User: The target is a NERD domain-containing protein from a Microthrixaceae bacterium: MLRHQNPAATSSDRVLKVPDGFVVRRSGNHWAVAGPTGLFLVGKAGPVPETDAERTAMGAHRLRTGLAEVLDVVPFVDPVLVSSLEGHVNGCALVEPDLLESFIAHGPRVVSEGELQLIRHHLPGVITSIELDGGLC

The starting design is an 83-residue minibinder: MKELFRRLFRLGLRRAAERGIDLSPYVSEDEVSETLEEIAPKDVEEIGYLIVLRFLRRAAYYLGAPEEIEEIIEEAYEEVRSE

Where does it sit?

Reply: Mainly through its third helix, it lies across target Leu99, Phe103 and neighbouring strands and loops bearing Phe76, Asp78, His88 and His106. All structures and binding effects here are predicted, not measured. Substitutions are in the binder, and the residues they touch are the target's.

User: The first trial is Phe55Tyr. Phe55 rests against target Gly107 and Pro108. Does the predicted hold change?

Reply: Yes, it is predicted to loosen. Tyrosine keeps both contacts, so they don't explain the loss.

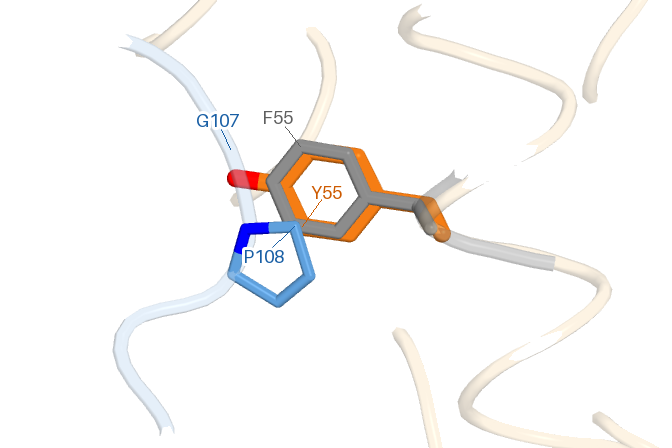
Phe55Tyr beside target Gly107 and Pro108, with the old side chain gray, the new orange and target residues blue. In every panel, a dashed line is a polar contact in that particular model; a bond that most other predictions lack is treated as absent in the text.

User: Ile47 touches Leu99, Ser102 and Phe103, while Glu74 grazes His88. Would dropping Ile47Leu with Glu74Lys mean missing a better predicted binder?

Reply: No, computed binding is about the same. Leucine, similarly greasy, keeps those partners, and Lys74 makes no steady contact. The starting design remains the current lead.

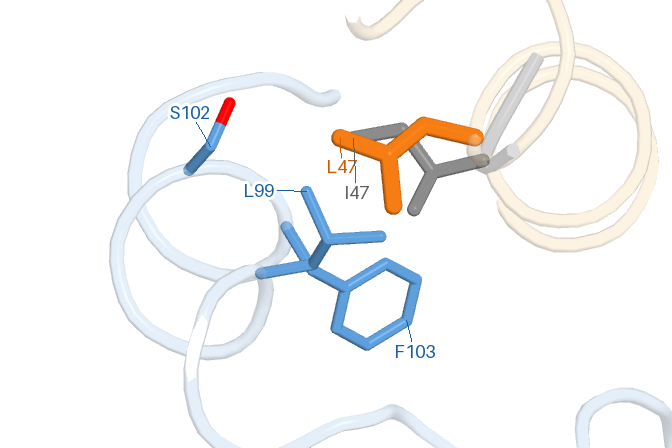
Ile47Leu beside target Leu99, Ser102 and Phe103.

User: Leu50, in the third helix, meets Gly87 and Phe103. Is Leu50Pro expected to bind worse than the current lead?

Reply: Yes, far worse in the prediction. Proline touches Ala93 and Phe103, but lacks a backbone amide hydrogen and probably distorts the helix.

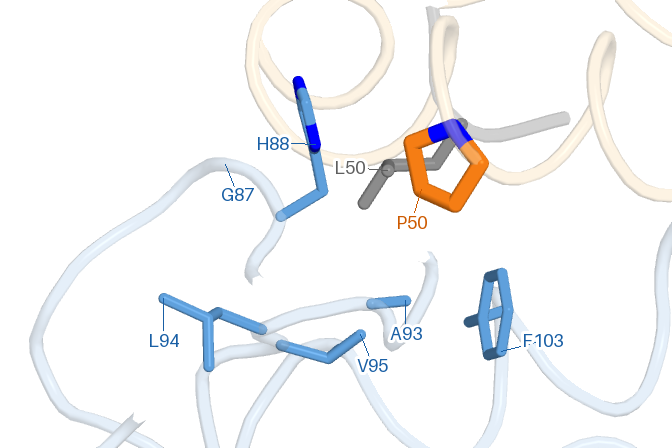
Leu50Pro near target Gly87, Ala93 and Phe103.

User: Leu53 leans on His88. Would Leu53Val mature the predicted affinity?

Reply: No, modelled affinity erodes. Valine still reaches His88, but its branching near the backbone may suit the helix less.

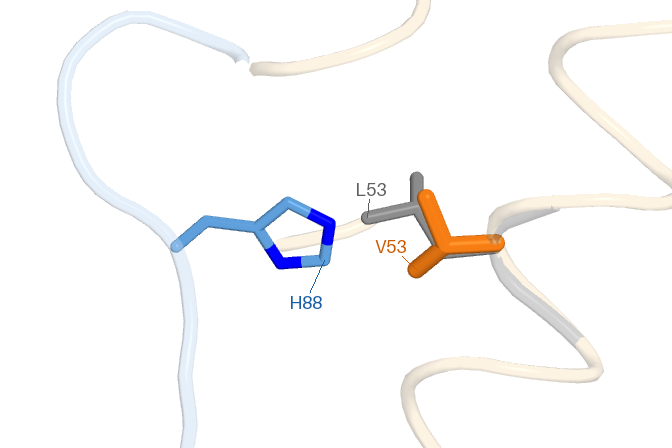
Leu53Val beside target His88.

User: Thr35 touches His106, and Glu46 lies against Leu99, near the like-charged Glu86. With Thr35Leu and Glu46Arg swapped in, is the modelled grip different?

Reply: Yes, it is predicted to be much weaker. Leu35 adds Gly107, and Arg46 forms salt bridges with Glu96 and Asp98. These gains don't explain the decline, and neither substitution can be singled out.

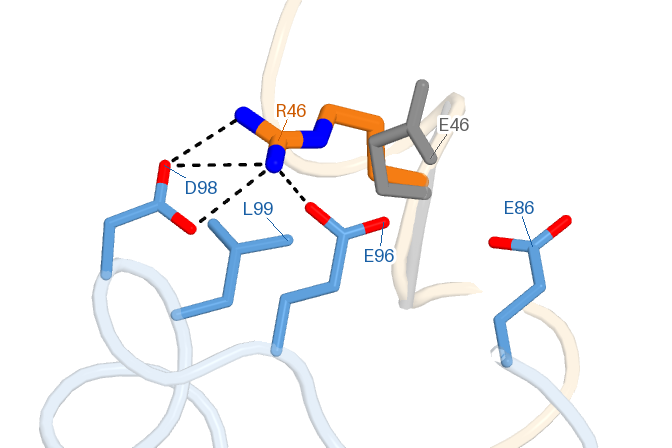
Glu46Arg among target Glu86, Glu96, Asp98 and Leu99.

User: Glu46Met with Leu53Arg replaces that glutamate near Glu86 and the leucine on His88. Would skipping this pair forfeit a predicted gain?

Reply: Yes, keep it: it is expected to bind better and becomes the current lead. Met46 retains Leu99, while Arg53 retains His88 and hydrogen-bonds to the Gly91 backbone. Relief of charge repulsion, the new bond or both may help.

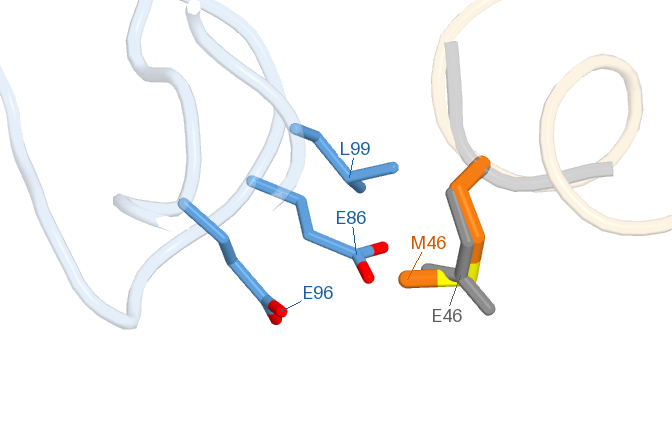
Glu46Met near target Glu86, Glu96 and Leu99.

User: With Met46 on Leu99 and Arg53 on His88 and Gly91, should we expect Met46Leu with Arg53Asp to bind worse?

Reply: Yes, predicted binding falls sharply. Leu46 keeps Leu99, and Asp53 hydrogen-bonds to His88 but loses Gly91. Binder Ile47, Tyr49 and Leu50 also lose contacts. The short, acidic aspartate may unsettle this patch, though it isn't tested alone.

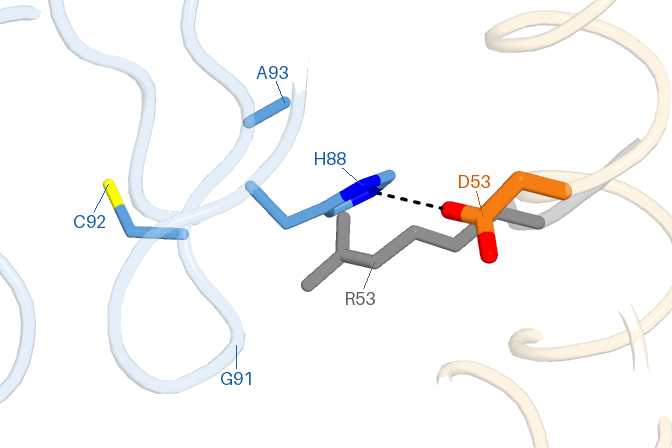
Arg53Asp near target His88 and Gly91.

User: Glu70, in the fourth helix, hydrogen-bonds to His88. Would Glu70His count as affinity-maturing in the predictions?

Reply: No, computed affinity declines. Histidine loses His88 and only brushes Gly91, suggesting that glutamate's carboxylate is a useful partner for the target's ring.

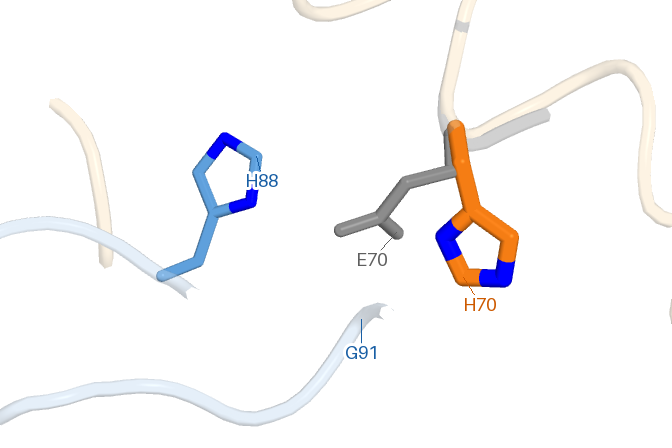
Glu70His near target His88 and Gly91.

User: Thr35 sits on His106 and Met46 on Leu99. Does Thr35Gln with Met46Val alter the predicted hold?

Reply: Not really; it is modelled as much the same, so neither carries forward. Gln35 adds a hydrogen bond to the Gly107 backbone, and Val46 keeps Leu99, which may need only a modest nonpolar partner.

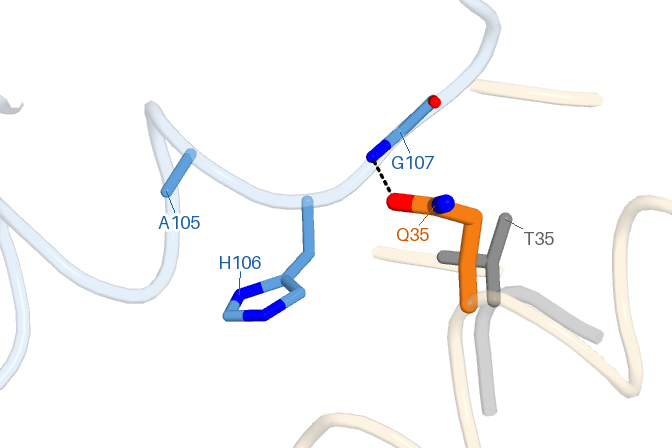
Thr35Gln beside target His106 and Gly107.

User: Glu31 hydrogen-bonds to the Arg109 backbone. Tyr61 does so to Val74's and touches Arg64, Pro75 and Phe76. Would omitting Glu31Gln with Tyr61Phe overlook a better predicted binder?

Reply: No, expected binding is similar. Both bonds vanish, but Phe61 stays against Arg64 and Phe76, so the ring may matter more than its hydroxyl.

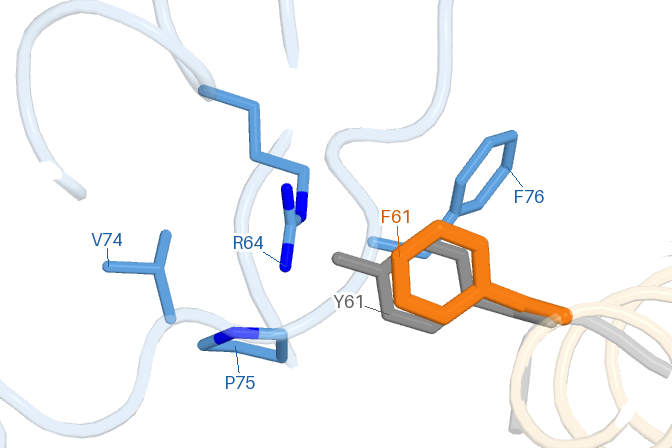
Tyr61Phe among target Arg64, Val74, Pro75 and Phe76.

User: Ile51 nestles against Phe103 and His106. Is Ile51Val predicted to bind worse than the current lead?

Reply: No, it comes out about equal. The smaller valine hardly reaches either residue, suggesting that close packing here is dispensable. Ile51 stays.

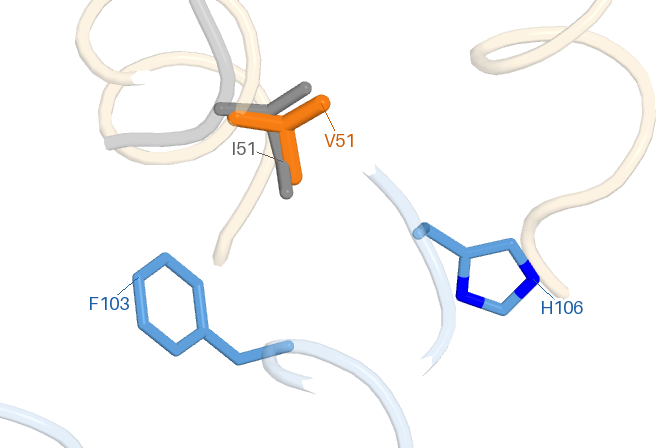
Ile51Val beside target Phe103 and His106.

User: Glu38, in the second helix, skims His106. Would Glu38Met mature the computed affinity?

Reply: No, predicted affinity stays flat. Methionine also makes only glancing contact, so this position seems peripheral.

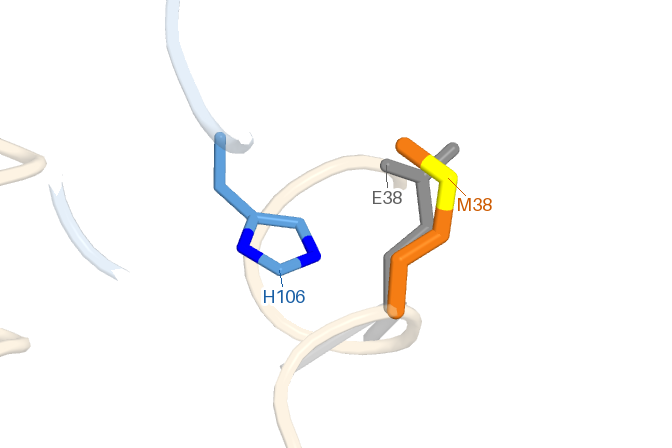
Glu38Met near target His106.

User: Leu50 now contacts Gly87, Ala93 and Phe103. If we swap in Leu50Glu, does the modelled hold change?

Reply: Yes, it is predicted to weaken greatly. Glutamate hydrogen-bonds to His88 but still lies against Ala93 and Phe103, where burying a charge is probably costly. Binder Arg53 also loses its packing against His88.

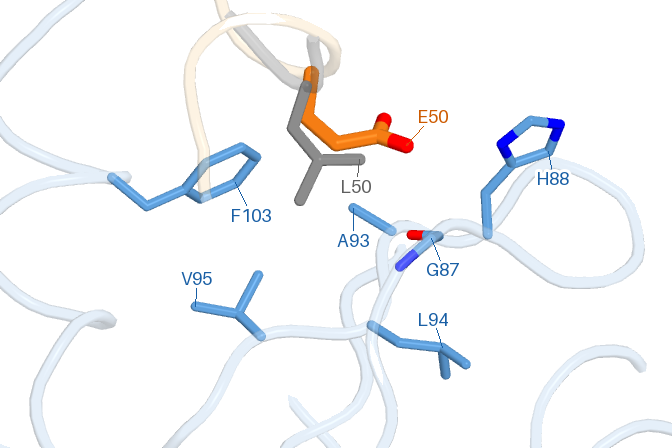
Leu50Glu near target His88, Ala93 and Phe103.

User: Ile39, in a loop, touches His106, and Ile51 touches Phe103 and His106. Would discarding Ile39Leu with Ile51Ser cost us a predicted improvement?

Reply: No, drop it; computed binding declines. Leu39 keeps His106, but Ser51 scarcely reaches its partners, and binder Arg54 loses its bond to the His106 backbone. Since valine is tolerated at 51, serine's polarity may be the trouble, though Leu39 could contribute.

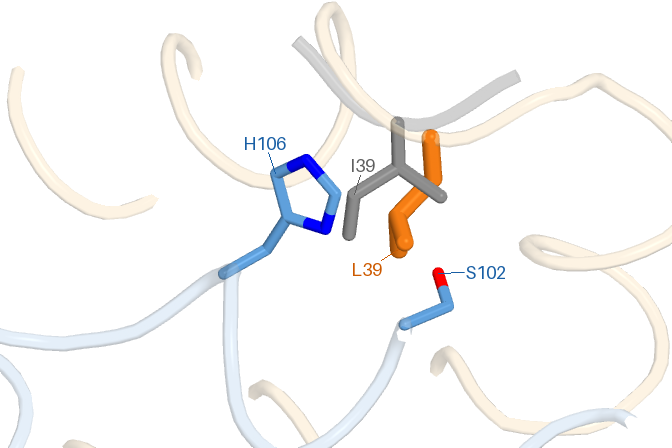
Ile39Leu near target Ser102 and His106.

User: Returning to Leu50, on Gly87, Ala93 and Phe103, should we expect Leu50Phe to bind worse?

Reply: Yes, it is predicted to trail the current lead. Phenylalanine trades Gly87 for His88, while binder Tyr49 and Arg53 lose contacts with that histidine. The larger ring probably crowds its neighbours.

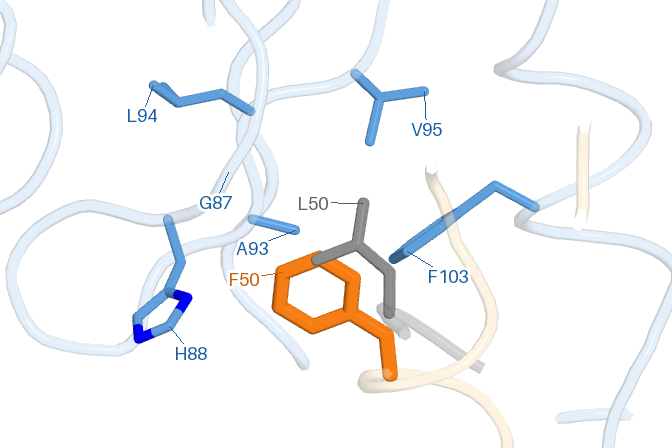
Leu50Phe among target Gly87, His88, Ala93 and Phe103.

User: Arg54 lies against Phe40, Asp78 and Phe103 and bonds to the Phe103 and His106 backbones. Tyr61 meets Arg64, Val74, Pro75 and Phe76. Would Arg54Asp with Tyr61Leu mature the predicted affinity?

Reply: No, modelled affinity erodes severely, and the binder can't be placed reliably, so new contacts are unknown. Aspartate would lack arginine's reach and might repel target Asp78, but losing the ring at 61 could also matter.

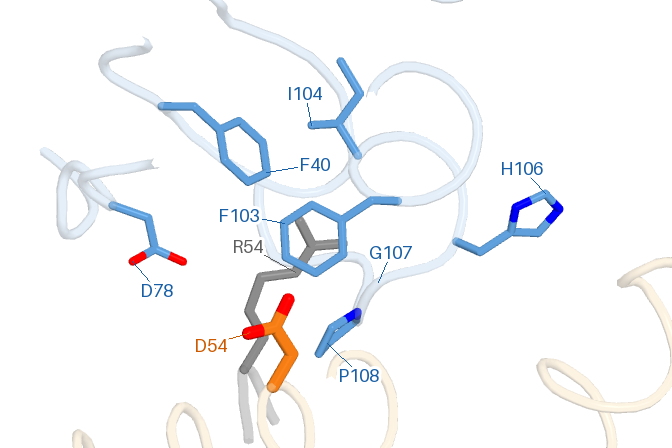
Arg54Asp with target Phe40, Asp78, Phe103 and His106.

User: Arg58 forms a salt bridge with Asp78, bonds to the Thr37 backbone and touches Pro108. Does Arg58Gln change the predicted grip?

Reply: Yes, it is expected to hold better and becomes the current lead. Gln58 rests on Pro108 and Val110, while binder Arg54 takes over the Asp78 salt bridge and Thr37 bond. Removing a neighbouring positive charge may let Arg54 settle more favourably.

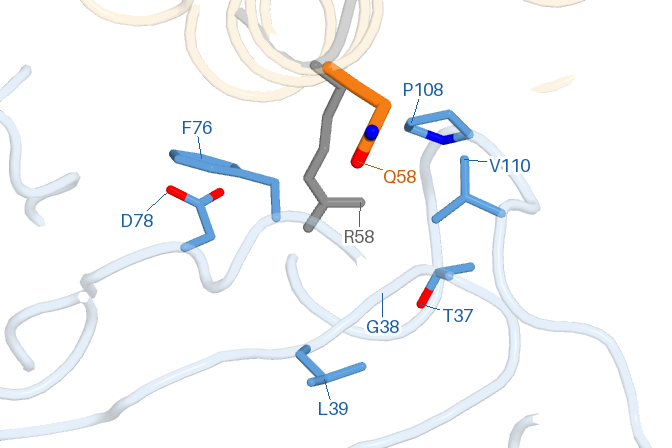
Arg58Gln near target Thr37, Asp78, Pro108 and Val110.

User: Which design is best overall?

Reply: The one carrying Glu46Met, Leu53Arg and Arg58Gln, with a confidently modelled interface and far better predicted binding than the start: MKELFRRLFRLGLRRAAERGIDLSPYVSEDEVSETLEEIAPKDVEMIGYLIVRRFLRQAAYYLGAPEEIEEIIEEAYEEVRSE

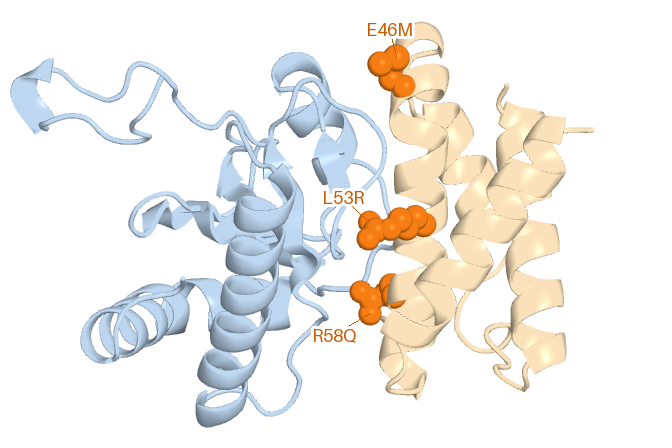
The final complex, with the target pale blue, the binder pale orange and the substituted side chains as orange spheres.

User: What does this target want from a binder?

Reply: The predictions favour a helix with aliphatic side chains at 47 and 50 against target Leu99, Phe103 and Ala93. Leucine fares best of those tried at 50. Position 46 appears to suit an uncharged, nonpolar residue, although it never changes alone.

Around that core, they favour binder Arg54 reaching target Asp78 and nearby backbone groups, with neutral glutamine at 58. Binder Tyr49, Arg53 and Glu70 surround target His88, Phe55 covers target Gly107 and Pro108, and an aromatic ring at 61 meets target Phe76. Binder positions 31, 38 and 74 look more forgiving.

They disfavour proline, negative charge or extra bulk at 50, valine at 53, tyrosine at 55 and histidine at 70. Paired substitutions also cast doubt on arginine at 46, serine at 51 and aspartate at 53 or 54. Extra contacts alone don't guarantee better predicted binding.